# Mutations in a minibinder against cytidine deaminase

The target was cytidine deaminase, an enzyme that converts cytidine to uridine. Its binding site consisted mostly of loops, presenting aromatic side chains, polar groups and exposed backbone. Structures and binding outcomes all came from prediction, with no experimental measurement.

Target sequence: MTAVKHGSKITRPASGSDNMPQHTPTPAQWAALEQAARDAARRAYVPYSRFAVGAAILDAQGQIHPGCNVENASYGLANCAERTAIYSARVLHDLQEIVAVCVYTPTATPTSPCGACRQVLNEFGPGMLVRCICDGSERIDTTLDVLLPHAFGPKNLSDAASST

Starting binder, 84 residues: DDEDEEREQRFFELFLHIYHDEFGLALHEAAMHARKIVDTMHDLAGHFHHYHFDSIEDLREVARHAYDHHLLEDVIRERLREYQ

Co-folded model of the target and the binder:
């Protein structure tokens, strides 16, 4: 519930030493992530749900890697958009670290990543920034470490997200 | 026509929420479960305004029943008839 404060306090890049601020996506990088996530959703394989989800991850080198959900007739074998982005980026680009992820869902309001996808993302950057976008104007801006404890720890959901 | 598509999307998102946020299914699994129910609703009644639910608890009961019976279409249809 701190959406008002995020982004507004991002420190400006300083010449010379680039520490934690170099891991914060620029507005242009966020726009590119959002577009990549939306574009990737059009490639989704969703014959069973017709619910096309797209994702894009930004690695520590500034490269953007897309992913889309891929369903299976055996539902437990389906894969989320975030996982397909990670697995392809690992194979094709030697992915080491994710600094941000954007997830697009074709819904009126945004939806946070599932628990399993949070765990897979966590392997590559527990402090990564997470943006969830949708067909509406609302979005979620948070971090993975907030989502992971809140999604799997009952205390975090009651306090930070105020889910009703 | 457009109103029915809006009702379809609203039911889909309600069942998606129930399966994802309340049952704890992964989003892609929840979506497949939700779509099966909504498609069955459409196949059974032809139009979504034929269904009358008193509260979201009725939707939860449909979702639980379908889940416990592995999305068998005949089972879903039988339960849905109770709400026409």
């Amino acid at each position: 519930m701190t959406a008002v404060k995020h982004g507004s306090k991002i420190t400006r890049p300083a010449s010379g030493s680039d520490n934690m601020p170099q891991h914060t996506p620029t507005p242009a990088q966020w726009a590119a992530l959002e577009q990549a996530a939306r574009d990737a959703a059009r490639r989704a394989y969703v014959p069973y749900s017709r619910f096309a989800v797209g994702a894009a991850i930004l690695d520590a080198q500034g490269q953007i890697h897309p992913g889309c959900n891929v369903e299976n007739a055996s539902y437990g074998l389906a894969n989320c958009a975030e996982r397909t982005a990670i697995y392809s980026a690992r194979v094709l680009h030697d992915l080491q670290e994710i600094v941000a992820v954007c997830v697009y869902t074709p819904t009126a309001t945004p939806t946070s990543p599932c628990g399993a996808c949070r765990q897979v993302l966590n392997e590559f950057g527990p402090g990564m920034l997470v943006r969830c976008i949708c067909d509406g104007s609302e979005r979620i801006d948070t971090t993975l470490d907030v989502l992971l404890p809140h999604a799997f720890g009952p205390k975090n959901l009651s306090d930070a997200a105020s889910s009703t | 026509d457009d109103e029915d598509e809006e009702r379809e999307q609203r039911f889909f998102e309600l069942f998606l929420h129930i399966y994802h946020d309340e049952f704890g299914l992964a989003l892609h699994e929840a979506a497949m479960h939700a779509r099966k129910i909504v498609d069955t609703m459409h196949d059974l009644a032809g139009h979504f305004h034929h269904y009358h639910f008193d509260s979201i608890e009725d939707l939860r009961e449909v979702a639980r029943h379908a889940y416990d019976h592995h999305l068998l279409e005949d089972v879903i249809r039988e339960r849905l008839r109770e709400y026409q």

Each design added mutations to the incumbent, the best design up to that point, and was compared with it. Mutations came in pairs, so their individual effects could only be inferred.

## The first helix and the start of the second

Design 1 changed binder glutamate 13 to glutamine and glutamate 29 to threonine. Glu13, in the first helix, lay against target Thr107 and hydrogen-bonded to the Ala108 backbone, while Glu29, in the second, grazed Tyr75 and Gly76. The pair was computed to be neutral, and the incumbent stayed. Gln13 made no lasting contact and Thr29 only brushed Tyr75, suggesting that the lost hydrogen bond contributed little.

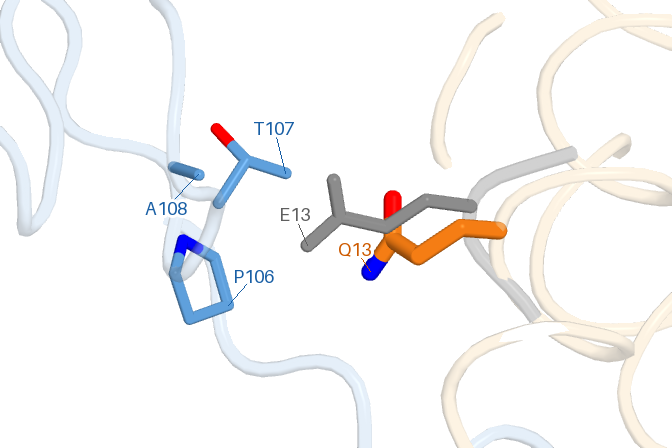
Binder glutamate 13 to glutamine near target Pro106, Thr107 and Ala108, with the old side chain gray, the new one orange and the target blue. The close-ups each come from a single predicted structure, whose polar contacts are dashed; a bond that most other predictions lack is treated as absent in the text.

Design 2 changed histidine 28 to threonine and leucine 71 to methionine. His28, in the second helix, had contacted target Ala78, Asn79 and Cys80, hydrogen-bonding to the Ala78 backbone. Binder Leu71, in a loop, had rested on target Tyr75. The design was expected to enhance affinity and became the incumbent. Thr28 hydrogen-bonded to target Asn69 while still touching Ala78 and Cys80, and binder Leu27 reached Val53. Met71 had no regular partner. A small polar side chain probably fitted this recess better than a ring.

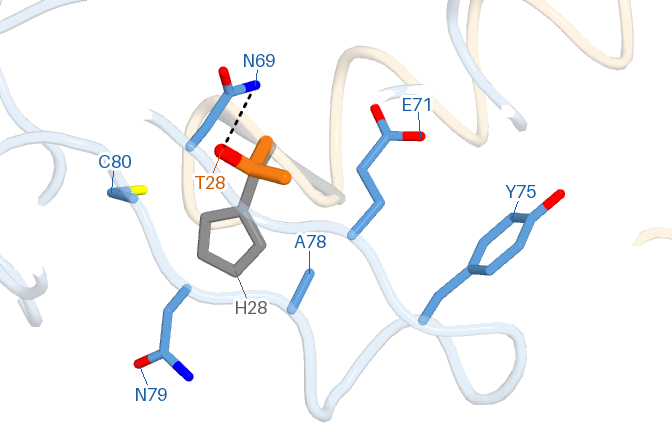
Binder histidine 28 to threonine, with target Asn69, Ala78, Asn79 and Cys80.

## The connecting loop and its neighbors

Design 3 changed leucine 25 to tyrosine and alanine 26 to valine, in the loop between the first two helices. Both old residues had skimmed target Cys114, and Ala26 also Cys80 and Arg83. The result was computed to be strongly unfavorable and was discarded. The binder could not be placed reliably, so its contacts offered no explanation, although added bulk may have crowded the loop.

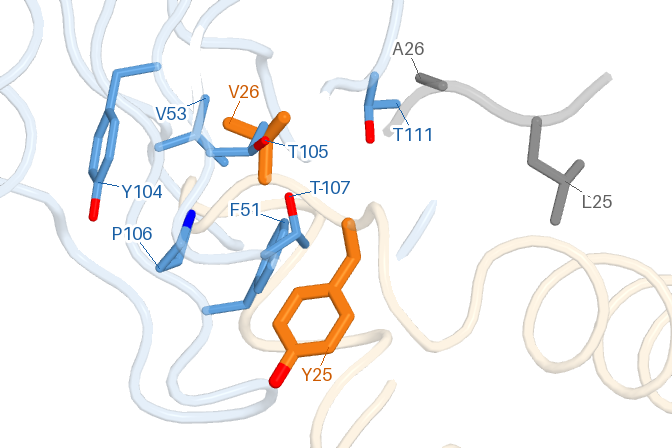
Binder leucine 25 to tyrosine and alanine 26 to valine, overlaid on the earlier pose, with target Phe51, Val53, Thr107 and Thr111.

In design 4, histidine 20 went to glutamine and alanine 26 to serine. His20, in the first helix, had touched target Thr111 and Cys114 and hydrogen-bonded to the Ser112 backbone; Ala26 lay at the margin of the site. These mutations were expected to enhance affinity and were carried forward. Gln20 only grazed Thr111, Pro113 and Cys114, and Ser26 brushed Cys80 and Arg83. The sparser contacts did not explain the gain.

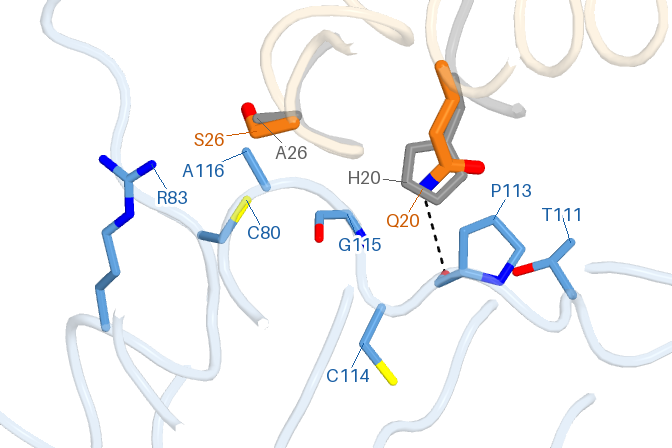
Binder histidine 20 to glutamine and alanine 26 to serine, with target Cys80, Arg83, Thr111, Pro113 and Cys114.

Design 5 returned glutamine 20 to histidine and changed threonine 28 to asparagine. Gln20 had made only glancing contacts, whereas Thr28 had hydrogen-bonded to target Asn69. Expected affinity was essentially unchanged, so the incumbent remained. His20 regained the Ser112 hydrogen bond, and Asn28 bonded to Asn69 and the Asn79 backbone. Another compact polar residue apparently could serve at position 28.

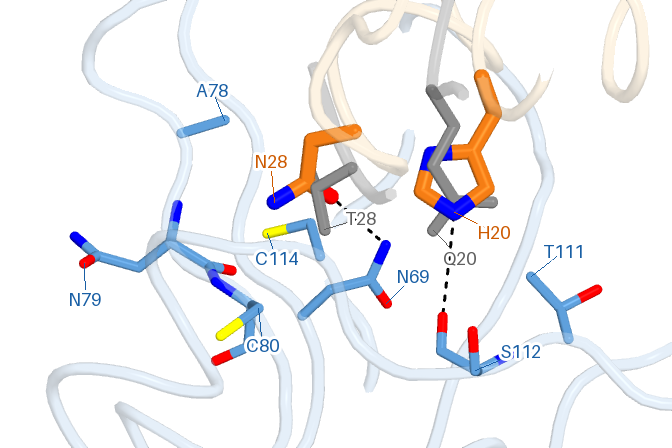
Binder threonine 28 to asparagine and glutamine 20 to histidine, with target Asn69, Asn79, Ser112 and Cys114.

## Around target Arg50 and Phe51

Design 6 changed phenylalanine 12 to tyrosine and glutamate 13 to aspartate. In the first helix, these had rested against target Phe51 and Thr107, respectively. A large reduction in affinity was expected, and neither mutation was kept. Tyr12 scarcely reached Phe51, and Asp13 lost Thr107. Binder Leu16 also left Phe51, and binder Arg35 lost its hydrogen bond to the Ser49 backbone. Loosening of the hydrophobic cluster around Phe51 was a plausible cause.

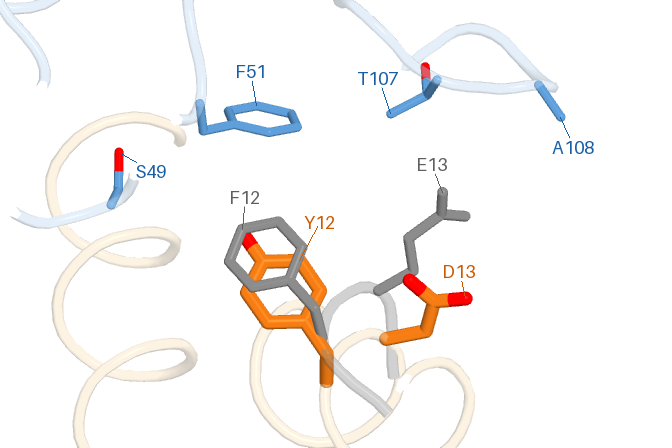
Binder phenylalanine 12 to tyrosine and glutamate 13 to aspartate, with target Ser49, Phe51, Thr107 and Ala108.

Design 7 changed leucine 16 to isoleucine and methionine 32 to threonine. Leu16 had covered part of target Phe51, and Met32, in the second helix, had lain among Tyr48, Glu71 and Tyr75. The pair was computed to be unfavorable and was dropped. Ile16 no longer held Phe51, while Thr32 kept both tyrosines and hydrogen-bonded to Glu71. Side chains that branch near the backbone may have filled these aromatic surfaces less well.

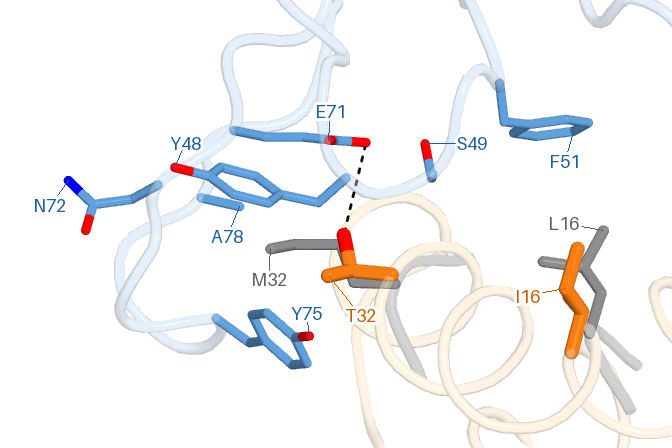
Binder methionine 32 to threonine and leucine 16 to isoleucine, with target Tyr48, Phe51, Glu71 and Tyr75.

Design 8 combined leucine 25 to glutamate with aspartate 39 to arginine. Leu25 had no consistent partner, but Asp39, in the second helix, formed a salt bridge with target Arg50. The combination was expected to reduce affinity sharply and was rejected. Glu25 stayed clear of the target, whereas Arg39 put a positive charge beside Arg50, and binder Arg35 lost its packing there. Replacing attraction with repulsion probably accounted for much of the loss.

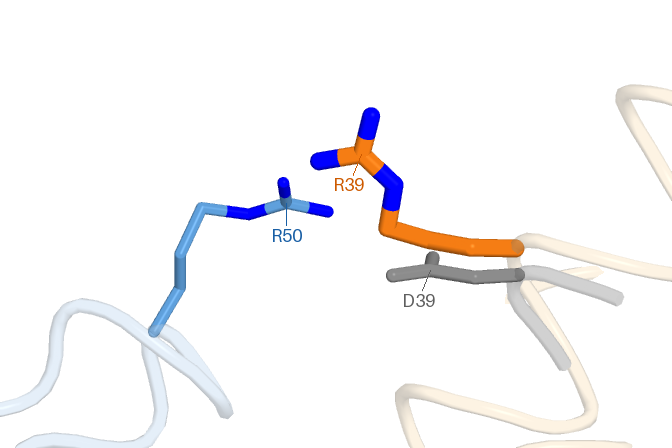
Binder aspartate 39 to arginine, with target Arg50.

Design 9 changed leucine 27 to glutamine and aspartate 74 to histidine. Leu27, early in the second helix, had touched target Phe51 and Val53; Asp74, in the fourth, had no regular contact. Computed to be favorable, this design became the incumbent. Gln27 retained Phe51, and His74 remained unengaged. Binder Gln9 gained a hydrogen bond to the Pro106 backbone, and Thr28 exchanged its Asn69 bond for one to the Asn79 backbone. Glutamine may have suited a spot bordered by both an aromatic ring and polar groups.

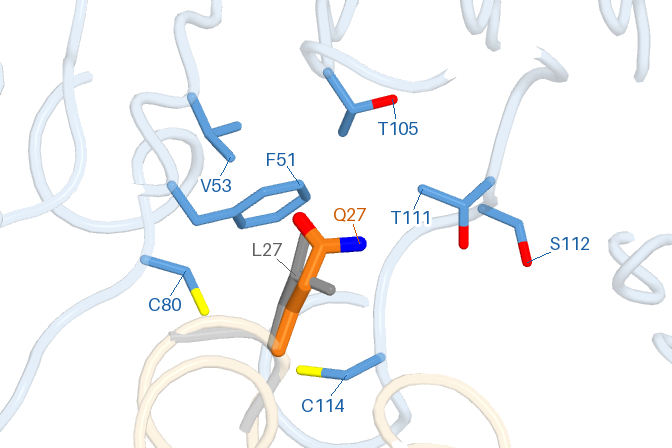
Binder leucine 27 to glutamine, with the old binder overlaid on the new pose, near target Phe51, Val53, Thr111 and Ser112.

## The flanks and center of the site

Design 10 changed histidine 17 to arginine and glutamine 20 to histidine, both in the first helix. His17 had touched target Phe152, and Gln20 by then contacted Cys114 and hydrogen-bonded to the Ser112 backbone. The mutations were expected to reduce affinity and were not retained. His20 kept those contacts and Arg17 hydrogen-bonded to Thr109 and Pro110, but the binder shifted, and its Gln27 left Phe51. The new bonds seemingly did not compensate for that displacement.

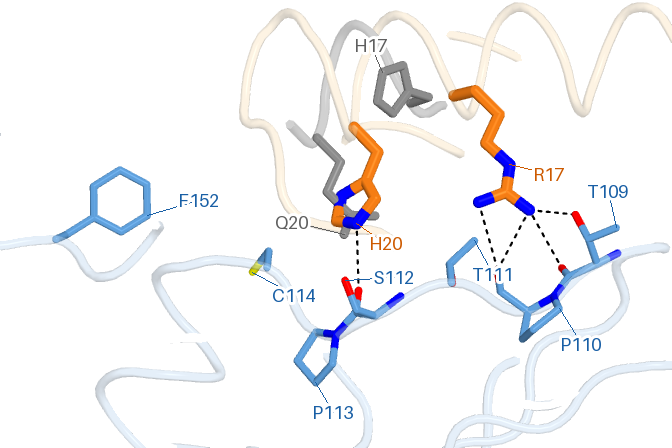
Binder glutamine 20 to histidine and histidine 17 to arginine, with target Thr109, Pro110, Ser112, Cys114 and Phe152.

In design 11, histidine 33 went to phenylalanine and aspartate 39 to isoleucine. His33, in the second helix, had leaned on target Tyr75, and Asp39 had paired with Arg50. The outcome was computed to be unfavorable, leaving the incumbent in place. Phe33 preserved the Tyr75 contact, but Ile39 only grazed Arg50. As in design 8, the missing salt bridge was a likely cause.

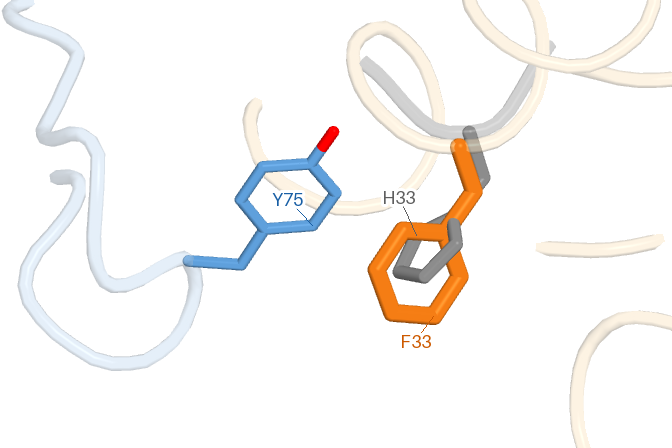
Binder histidine 33 to phenylalanine, with target Tyr75.

Design 12 reverted glutamine 27 to leucine and threonine 28 to histidine. Gln27 had touched target Phe51, and Thr28 had nestled among Asn69, Glu71, Ala78 and Cys80, bonded to the Asn79 backbone. The reversion was computed to be strongly unfavorable and was discarded. Leu27 contacted Phe51 and Thr111, and His28 contacted Val53, Asn69 and Cys80. However, the binder moved, and its Gln20 lost Ser112 and Cys114. The larger ring may have displaced it.

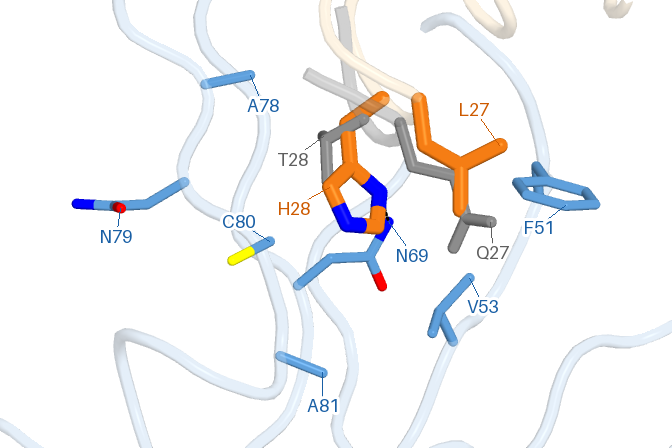
Binder threonine 28 to histidine and glutamine 27 to leucine, with target Phe51, Val53, Asn69 and Cys80.

## The second helix and adjoining positions

Design 13 changed leucine 25 to valine and histidine 33 to methionine. Leu25 had skimmed target Cys114, and His33 had rested on Tyr75. The pair was expected to enhance affinity and formed the new incumbent. Both replacements kept the same partners, and binder His17 gained Thr111. Flexible methionine may have fitted the tyrosine ring better, though the contacts changed too little to establish a cause.

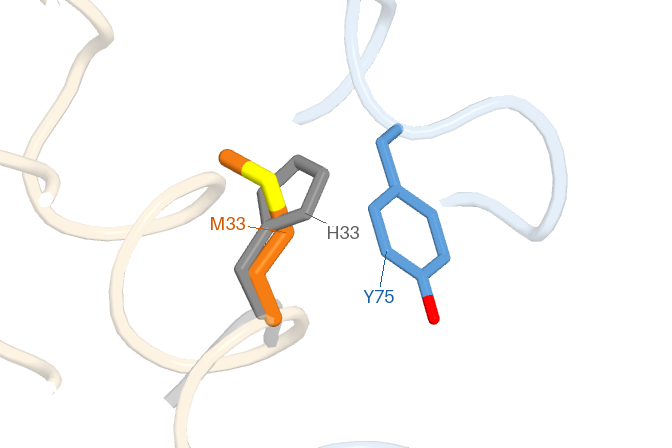
Binder histidine 33 to methionine, with target Tyr75.

Design 14 changed methionine 32 to lysine and arginine 35 to phenylalanine. Met32 had contacted target Tyr48, Glu71 and Tyr75, while Arg35 had lain along Ser49 and Arg50, hydrogen-bonding to the Ser49 backbone. Affinity was expected to fall steeply, and the incumbent stood. Lys32 kept methionine's partners and added backbone bonds to Asn72 and Ala73. Phe35 touched only Ser49, and binder Asp39 lost its salt bridge. Disruption around Arg50, or the cost of burying lysine's charge, could have been responsible.

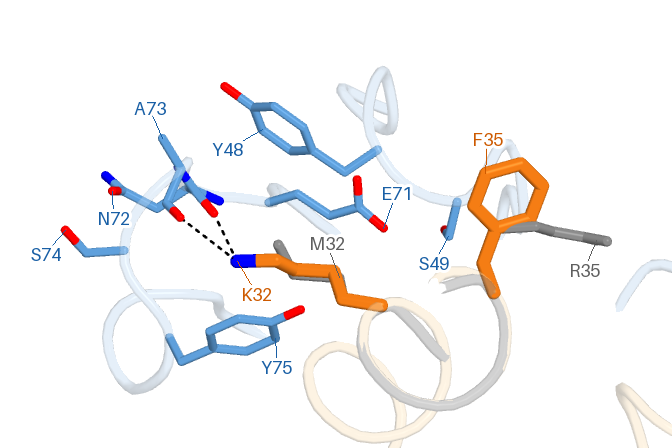
Binder methionine 32 to lysine and arginine 35 to phenylalanine, with the old binder overlaid on the new pose, near target Tyr48, Ser49, Glu71 and Tyr75.

Design 15 changed phenylalanine 12 to tyrosine and threonine 28 to alanine. Phe12 had rested on target Phe51, and Thr28 among Asn69, Glu71, Ala78 and Cys80. The design was computed to be unfavorable and was set aside. Tyr12 still contacted Phe51, but binder Gln27 no longer did. Ala28 touched Ala78, Asn79 and Cys80 without reaching Asn69 or Glu71, and may have underfilled the recess.

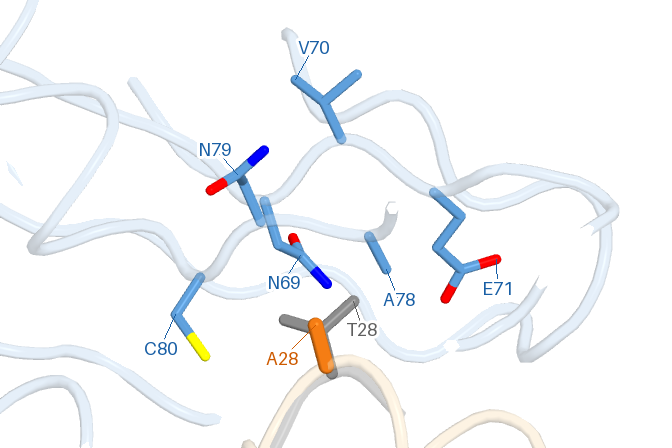
Binder threonine 28 to alanine, with target Asn69, Glu71, Ala78, Asn79 and Cys80.

## The whole interface

Design 13 was the best overall, with a confidently predicted interface and much higher expected affinity than the start. It carried Gln20, Val25, Ser26, Gln27, Thr28, Met33, Met71 and His74.

Final sequence: DDEDEEREQRFFELFLHIYQDEFGVSQTEAAMMARKIVDTMHDLAGHFHHYHFDSIEDLREVARHAYDHHMLEHVIRERLREYQ

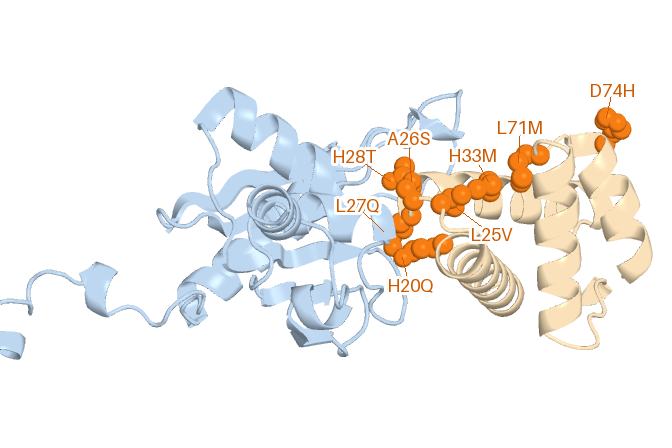
The final complex, with the target pale blue, the binder pale orange and side chains that differ from the start as orange spheres.

The predictions favored surrounding target Phe51 with binder Phe12, Leu16, Gln27 and Ala31, and placing methionines at binder positions 32 and 33 against target Tyr75. Position 28 suited a compact polar residue, threonine or asparagine, near target Asn69 and Ala78. Binder Arg35 held the target Ser49 backbone, and acidic Asp39 paired with target Arg50. On the other flank, binder Gln20 engaged target Ser112 and Cys114.

Subject to the pairing of mutations, the predictions argued against losing the acid at binder position 39, enlarging loop positions 25 and 26 together, or placing histidine or alanine at 28. Designs with tyrosine at 12, or with replacements at 16, 32 or 35, were also computed to be unfavorable. Extra hydrogen bonds did not appear to make up for disturbed contacts at target Phe51 or Arg50.